Biochemist: How does a binder grip a site where acidic side chains, several arginines and a lysine crowd around a few hydrophobic residues? That is the problem posed by this FMN-binding domain-containing protein from Nitrospirota.

The target sequence is: MTVRTWPFVILLAALLAPSTAWAERIWDAELKRYLTEQEMSHAEVFLTEDDALKLMFPTSERIRKDSIHLTPEKKNQIEERIGWKFPEEGFEVFIGETGTKIDGYAMIQNTIGKHKPMTYMVGVDPTGACTNVELLVFREARGSEVRTKRFNAQYEGKTVSDPIRINRDIINISGATMSVRSFSAGVKRVLVLIDEYYLKPIGLGSDSVAARKAEKGFFGMLFGN

The starting nanobody is: EVQLVESGGGLVQPGGSLRLSCAASGFDFDEYRMSWVRQAPGKGLEWVAVISRSGKNTDYVDSVKGRFTISRDNAKKSLYLQMNSLRAEDTAVYYCARNSEYDYDYDVEAIDVRGQGTLVTVSS

In silico complex, binder last:
């Protein structure tokens, strides 16, 4: 049973499939032309997991693995908050550490661009802000422009309070719209997962201002204004 | 059969208010995000507002922020749009819309069912 589950590592291993020529033409509505045979047949590996982790945690003394396990109830809460349903029932989380301090978090995401998954890593600092997004594997003929620093720097500093959407706070790339949407969906999910599973439990989550505000109101009533 | 029936449109002066309602039937209403979209005369369809399944999370197109409020009542299977401080550019047919379950986006391409619409005219 576990062999057929959705582990991140298994998807990376499946990327070693050989290139094949396709007989069928695919029309790209954004480019207003048919894709070339080369565009239809390749998966490109831009970064390994280890190299991506070095980019996410350049100064950490160690990187620890942890797991998020979604109960049906928590999965529903996450899906409600991010606005889309997803098939995964759990996630691995990488945690950068130096001494007793957490330097940040990173998660691999596999979300579908146009027809095939993109594999990328999202970094998050200890305050819940996105630090970096790095494309690891791209399996589409078009849309790998989401790997450029000009584009992916837009996610830096984003938090769960940001829309993280085209025509809101993310500027699109012509010819790559589905990849940009897919990237944005995965970034939002990571930020929400880190907030819910790592920040809220220690009082540093997105609700901490509301908790402090309620506490200040209570003390104000007790001590008078 | 899935149905969305809008009501509450009409003629109103600039600065006025209207409350749109939508009655939903034929599906599990509380399992879907819901939206309002609009089509001004001679224009394409524009997303206006979205509300999460529980009603706890909302978003708006920038041109209506602070003036419009989307809400829902899952027990009554109803969606609402409170429109205040109406402007001439708000003149449109307003559609109640159900969002696709699996799309992260909530633009007009993410809508899988919409009603027949209710006309809102803002004119002095």
């Amino acid at each position: 049973m576990t062999v057929r589950t959705w582990p991140f590592v298994i998807l990376l291993a499946a990327l070693l499939a050989p290139s094949t020529a396709w007989a069928e033409r695919i029309w790209d509505a954004e480019l207003k032309r048919y894709l070339t045979e080369q565009e239809m047949s390749h998966a490109e590996v831009f970064l390994t997991e280890d190299d991506a982790l070095k980019l996410m945690f350049p100064t950490s003394e160690r990187i620890r693995k942890d797991s998020i396990h979604l109960t049906p109830e928590k999965k529903n809460q996450i899906e409600e908050r991010i606005g889309w349903k997803f098939p995964e029932e759990g996630f691995e989380v990488f945690i950068g550490e130096t001494g007793t301090k957490i330097d940040g978090y990173a998660m691999i995401q596999n979300t579908i661009g146009k027809h095939k998954p993109m594999t990328y890593m999202v970094g998050v600092d200890p305050t819940g802000a996105c630090t970096n997004v790095e494309l690891l594997v791209f399996r589409e003929a078009r849309g790998s422009e989401v790997r450029t620093k000009r584009f992916n720097a837009q996610y830096e500093g984003k938090t769960v309070s940001d829309p993280i959407r085209i025509n809101r706070d993310i500027i699109n790339i012509s010819g790559a719209t589905m990849s940009v949407r897919s990237f944005s969906a995965g970034v939002k999910r990571v930020l929400v997962l880190i907030d819910e599973y790592y920040l809220k439990p220690i009082g540093l989550g997105s609700d901490s201002v509301a908790a402090r505000k309620a506490e200040k109101g209570f003390f104000g009533m007790l001590f008078g204004n | 059969e899935v149905q969305l029936v809008e009501s509450g449109g009409g003629l109103v002066q600039p600065g006025g208010s209207l409350r749109l309602s939508c009655a939903a039937s034929g599906f599990d209403f509380d399992e879907y995000r819901m939206s309002w979209v609009r089509q001004a005369p001679g224009k394409g369809l524009e997303w206006v507002a979205v509300i999460s399944r529980s009603g706890k999370n909302t978003d708006y197109v920038d041109s209506v922020k602070g003036r419009f409020t989307i809400s829902r009542d899952n027990a009554k299977k109803s969606l609402y749009l409170q429109m205040n401080s109406l402007r001439a550019e708000d003149t449109a047919v307003y559609y109640c819309a159900r969002n696709s379950e699996y799309d992260y986006d909530y633009d007009v391409e993410a809508i899988d069912v919409r009603g027949q619409g209710t006309l809102v005219t803002v004119s002095s």

Structural biologist: It has to suit both charge and shape. The structures here are computed rather than measured, as is every verdict on whether a substitution helps, harms or preserves binding. Numbering runs sequentially along each chain, without an antibody scheme.

Biochemist: The first round is Ser54Ala in the binder's CDR2. The serine hydrogen-bonds to target Glu80 through both hydroxyl and backbone. What happens?

Structural biologist: Predicted binding is improved, making this the running best. Alanine keeps the backbone bond and rests against Glu80, while binder Lys56 gains a backbone bond and packing there. The methyl group may let the loop settle around the glutamate.

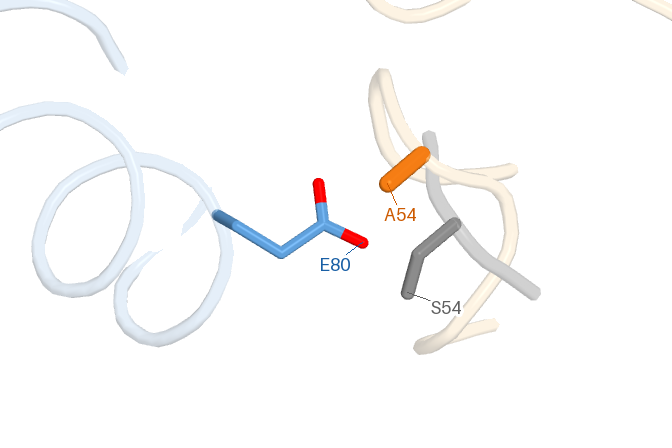
Ser54Ala beside target Glu80, with the old side chain gray, the new one orange and target residues blue. Here and below, any dashes link polar atoms that lie close in one sampled model; the text follows the consensus of the predictions, so the two can differ.

Biochemist: In CDR3, Glu101 meets target Lys85 through a salt bridge, packing and a hydrogen bond between backbones. What about Glu101Gln?

Structural biologist: Predicted binding is essentially unchanged, so the running best stays. Glutamine keeps the packing and backbone bond, suggesting that the salt bridge is dispensable.

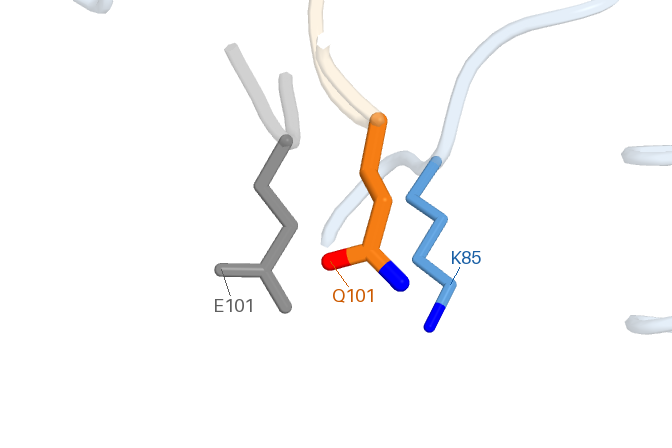
Glu101Gln beside target Lys85.

Biochemist: And Arg53Gly with Tyr106Phe? Arg53 in CDR2 pairs with target Glu79, bonds through its backbone to Glu80 and lies against the like-charged Lys85. Tyr106 in CDR3 leans on target Arg165 and hydrogen-bonds to it.

Structural biologist: The pair comes out far behind in the prediction, with no reliable placement on the target. Glycine removes a side chain and phenylalanine a hydroxyl, but their effects can't be separated.

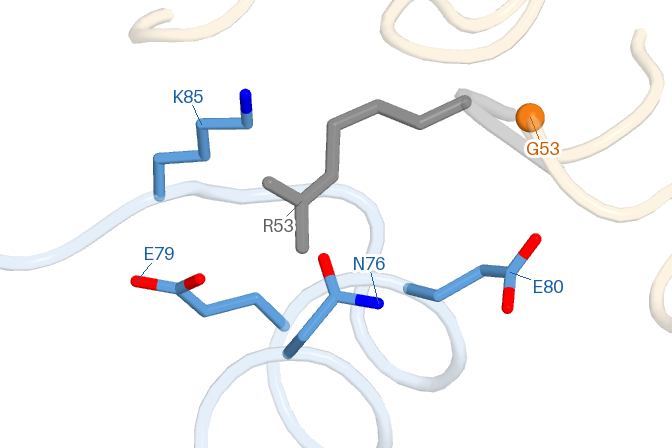
Arg53Gly with target Asn76, Glu79, Glu80 and Lys85.

Biochemist: Asp103 in CDR3 only grazes target Gly83 and Trp84. How does Asp103Tyr fare?

Structural biologist: Predicted binding is reduced. Tyrosine hydrogen-bonds to target Arg181, but binder Glu109 loses its salt bridge to that arginine, probably a poor exchange.

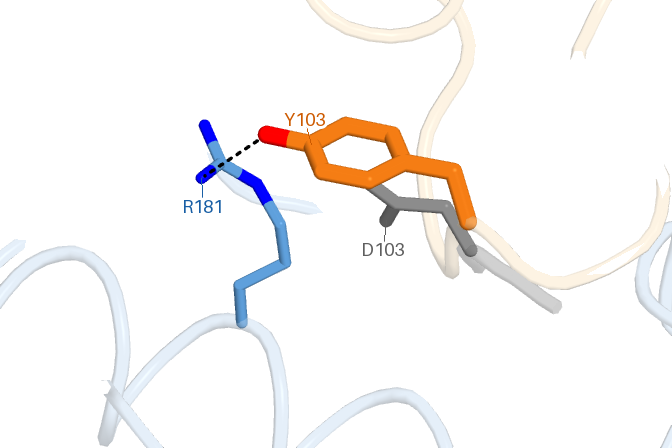
Asp103Tyr beside target Arg181.

Biochemist: Next, Ala54Arg comes with Tyr104Val. Ala54 sits against target Glu80. Tyr104 in CDR3 contacts target Trp84, Arg165, Ser184, Ala185 and Lys188, with hydrogen bonds to Pro163, Ile164 and Arg165.

Structural biologist: That design falls behind in the prediction, and the binder shifts. Arg54 touches Glu80 without the backbone bond, and Val104 contacts Trp84 and Ala185. Despite some new packing elsewhere, binder Arg53, Tyr106 and Glu109 lose polar contacts. The shift may be the cost, though neither substitution can be singled out.

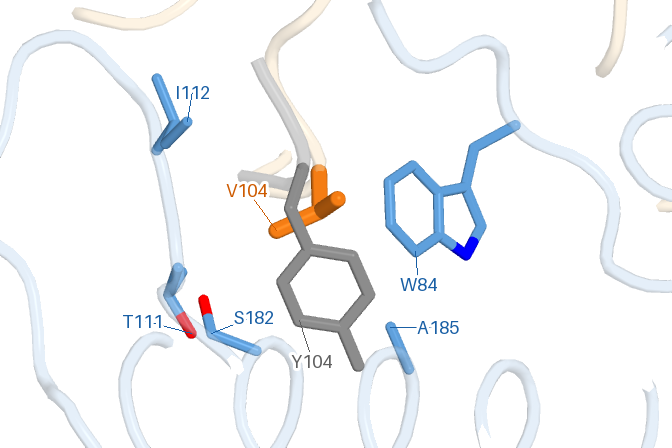
Tyr104Val with target Trp84, Thr111, Ile112, Ser182 and Ala185, the old binder laid onto the new pose.

Biochemist: What of Arg33Gln with Glu101Leu? Arg33 in CDR1 lies on target Gly83 and bonds to its backbone, while Glu101 holds target Lys85.

Structural biologist: Predicted binding is greatly reduced, and no trustworthy pose emerges. Losing the hold on Gly83 could matter, as could a branched side chain beside Lys85.

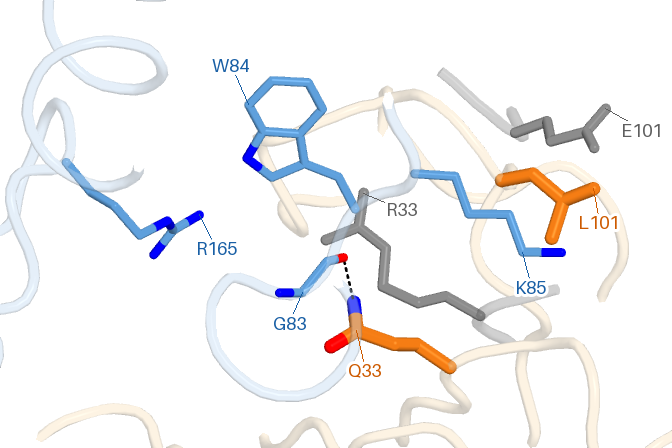
Glu101Leu and Arg33Gln with target Gly83, Trp84, Lys85 and Arg165.

Biochemist: Suppose Arg53Trp alone replaces the arginine that reaches target Glu79, Glu80 and Lys85?

Structural biologist: It comes out behind in the prediction. Tryptophan hydrogen-bonds to target Asn76 and Glu80 and packs broadly, but the Glu79 salt bridge goes. Binder Lys56 also loses its bond to Glu80, and Glu101 its packing and salt bridge with Lys85. The added surface apparently doesn't repay those losses.

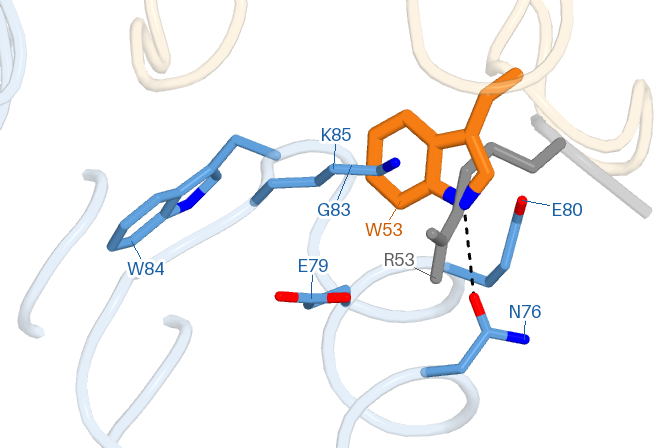
Arg53Trp with target Asn76, Glu79, Glu80, Gly83, Trp84 and Lys85.

Biochemist: Ser52 in CDR2 hydrogen-bonds to target Glu80. What does Ser52Thr do?

Structural biologist: The prediction is about level, and serine stays. Threonine makes the same bond, so a small side chain with a hydroxyl seems sufficient.

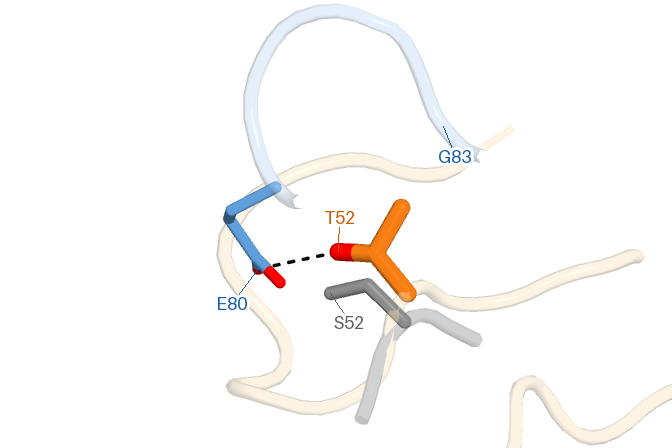
Ser52Thr with target Glu80 and Gly83.

Biochemist: Then Asn57Thr with Glu101Tyr? Asn57 in CDR2 bonds to the backbone of target Glu80, and Glu101 still pairs with target Lys85.

Structural biologist: Predicted binding drops sharply, leaving no dependable model of the complex. A ring at binder position 101 may fit badly, but the threonine could also contribute.

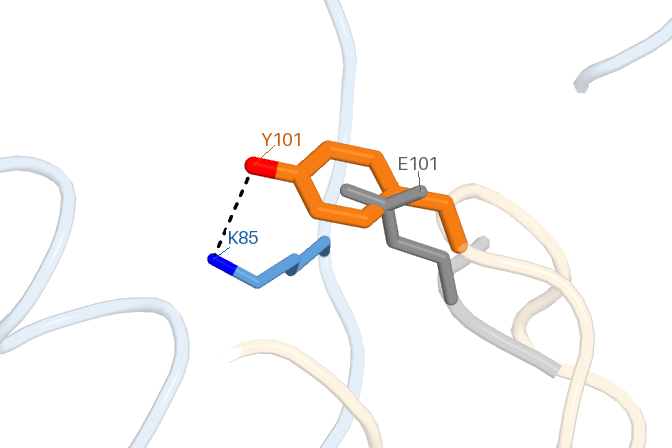
Glu101Tyr beside target Lys85.

Biochemist: Gly55 in CDR2 makes only glancing contact with target Glu80. What follows from Gly55Arg?

Structural biologist: Predicted binding is reduced. Arginine scarcely reaches Glu80 either, so the contacts don't explain it. Perhaps the turn needs glycine's backbone freedom.

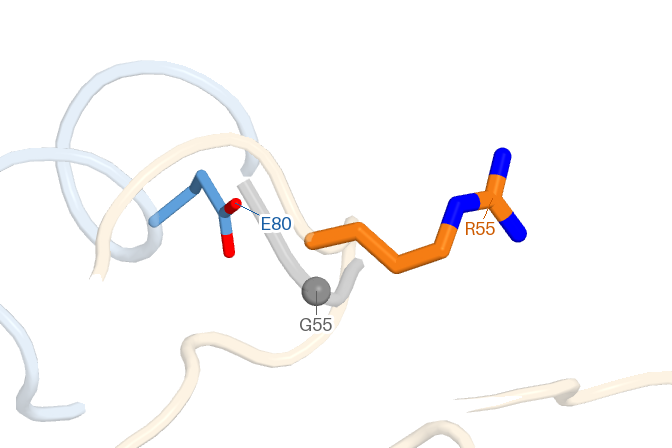
Gly55Arg near target Glu80.

Biochemist: How about Glu101Pro with Tyr104Pro? That replaces the partner of target Lys85 and the ring spanning target Trp84, Arg165 and Ala185.

Structural biologist: Together they come out ahead in the prediction and join Ala54 in the running best. Pro101 keeps the backbone bond and packing with Lys85, while Pro104 rests on Trp84 and Ala185. Prolines may stiffen CDR3 in a useful shape, though neither earns the credit alone. Valine touches those same residues from position 104, so that packing can't be the whole explanation.

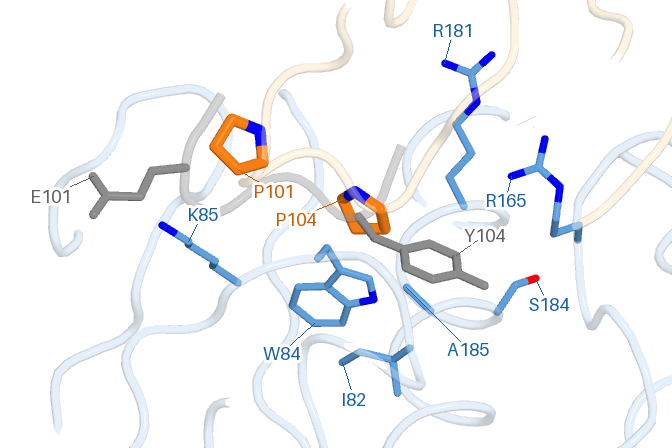
Tyr104Pro and Glu101Pro with target Ile82, Trp84, Lys85, Arg165, Arg181, Ser184 and Ala185.

Biochemist: Asp107 in CDR3 forms a salt bridge with target Arg181. What is the verdict on Asp107Lys?

Structural biologist: It lands far behind in the prediction. Lysine puts a positive charge near Arg181, probably turning attraction into repulsion.

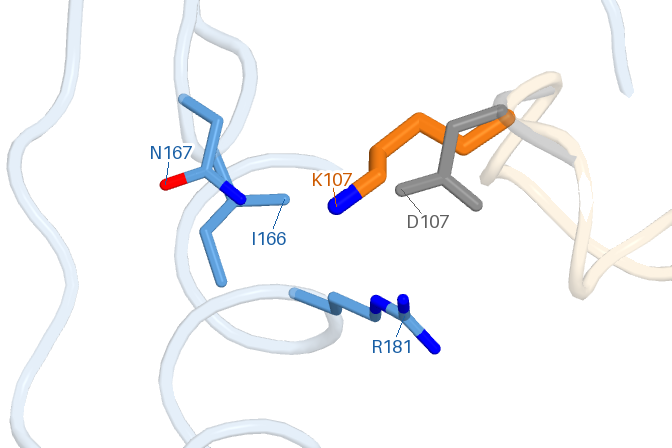
Asp107Lys with target Ile166, Asn167 and Arg181, the old binder laid onto the new pose.

Biochemist: In the running best, Asn57 now only brushes target Glu80 and Arg81. And Asn57Tyr?

Structural biologist: Predicted binding is improved, and tyrosine is carried forward. Its ring lies against both residues, plausibly covering the hydrocarbon stretches of their side chains.

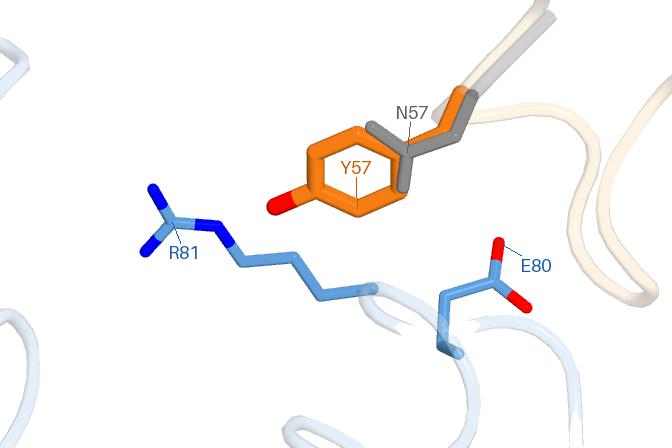
Asn57Tyr with target Glu80 and Arg81.

Biochemist: Now take Glu31Trp with Pro101Tyr. Glu31 in CDR1 forms a salt bridge with target Lys85, which Pro101 holds through packing and a backbone bond.

Structural biologist: The prediction puts this far behind, without a credible docking arrangement. A lost charge pair, crowding around Lys85 or a looser CDR3 could each contribute.

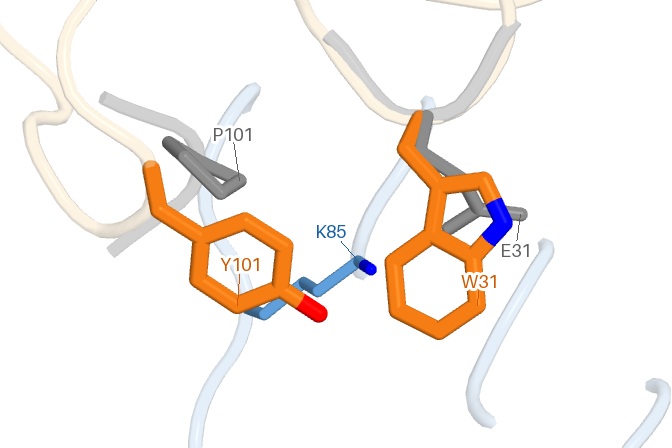
Pro101Tyr and Glu31Trp beside target Lys85, the variant laid onto the earlier design's pose.

Biochemist: What does Pro101Trp do by itself, at that same contact with target Lys85?

Structural biologist: Predicted binding is greatly reduced. Tryptophan still touches Lys85, and binder Tyr102 gains contact with target Phe86, but the bond between backbones disappears. Glutamate, glutamine and proline all preserve it, which suggests that it matters and that bulk disrupts it.

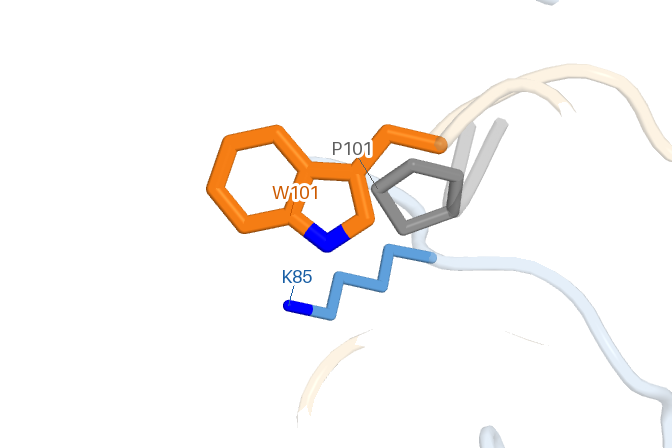
Pro101Trp beside target Lys85.

Biochemist: And Tyr57Ser, where the ring lies along target Glu80 and Arg81?

Structural biologist: Predicted binding falls steeply. Serine hardly reaches either residue, and binder Ser52 loses its packing against Glu80, although binder Asp107 gains a salt bridge to target Arg181. This supports the idea that the ring's coverage counts.

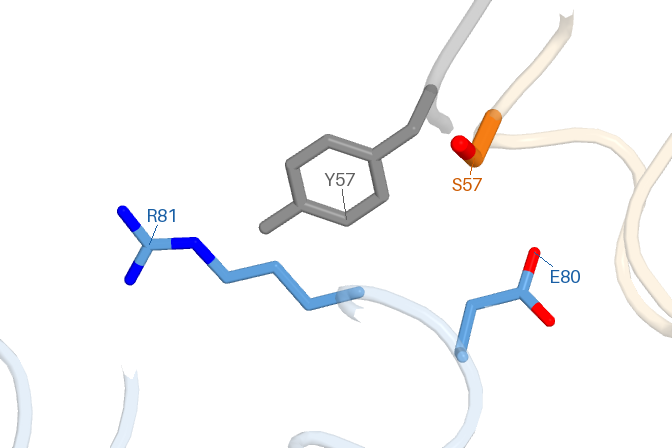
Tyr57Ser with target Glu80 and Arg81.

Biochemist: Binder Ser52 both touches and hydrogen-bonds to target Glu80. What happens with Ser52Lys?

Structural biologist: It trails far behind in the prediction. Lysine bonds to the backbones of target Arg81 and Ile82 and contacts Gly83. Binder Arg53 switches its salt bridge from Glu79 to Glu80, while binder Gly55 and Lys56 lose their backbone bonds to Glu80. The long side chain seems to disturb the loop's fit, despite its complementary charge.

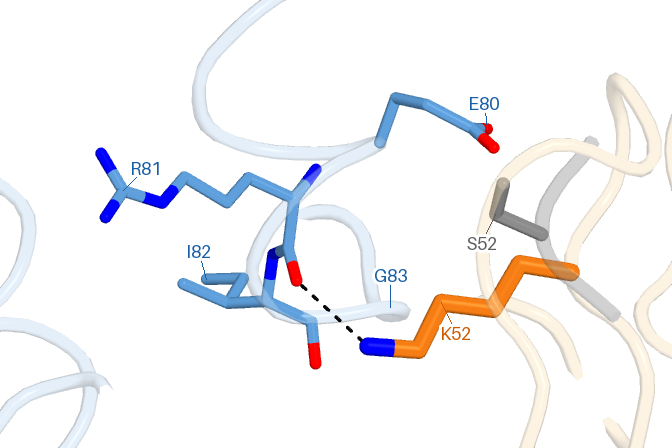
Ser52Lys with target Glu80, Arg81, Ile82 and Gly83.

Biochemist: Which design is best overall?

Structural biologist: The one carrying Ser54Ala, Asn57Tyr, Glu101Pro and Tyr104Pro. Its predicted binding is greatly improved over the start, and its interface is modelled with confidence.

Its sequence is: EVQLVESGGGLVQPGGSLRLSCAASGFDFDEYRMSWVRQAPGKGLEWVAVISRAGKYTDYVDSVKGRFTISRDNAKKSLYLQMNSLRAEDTAVYYCARNSPYDPDYDVEAIDVRGQGTLVTVSS

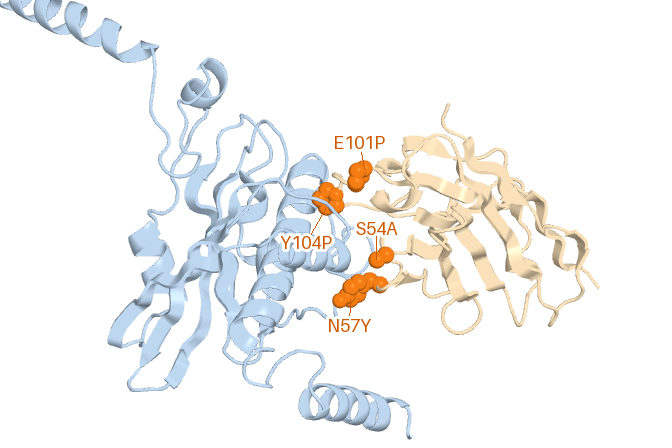
The final complex, with the target pale blue, the binder pale orange and the side chains that differ from the start as orange spheres.

Biochemist: So what does this target want from a binder?

Structural biologist: The predictions favor a CDR2 that cradles target Glu80 with backbone hydrogen bonds. In the binder, that means serine or threonine at 52, alanine at 54, glycine at 55 and a tyrosine ring at 57, with Arg53 reaching target Glu79.

In CDR3 they favor the prolines as a pair, with 101 keeping its backbone bond to target Lys85 and 104 resting on target Trp84, Ile112 and Ala185. Acidic binder residues meet the target's positive charges: Glu31 with Lys85, Asp59 with Arg168, Asp105 with Arg165 and Arg181, and Glu109 with Arg181. Binder Arg33 and Tyr106 hold target Gly83 and Arg165, though no round isolates them or those acids.

The predictions disfavor lysine at binder positions 52 and 107, arginine at 55, serine at 57, and bulky rings at 53, 101 and 103. Extra contact seems a poor trade here when it displaces the backbone hydrogen bonds to target Glu80 or Lys85.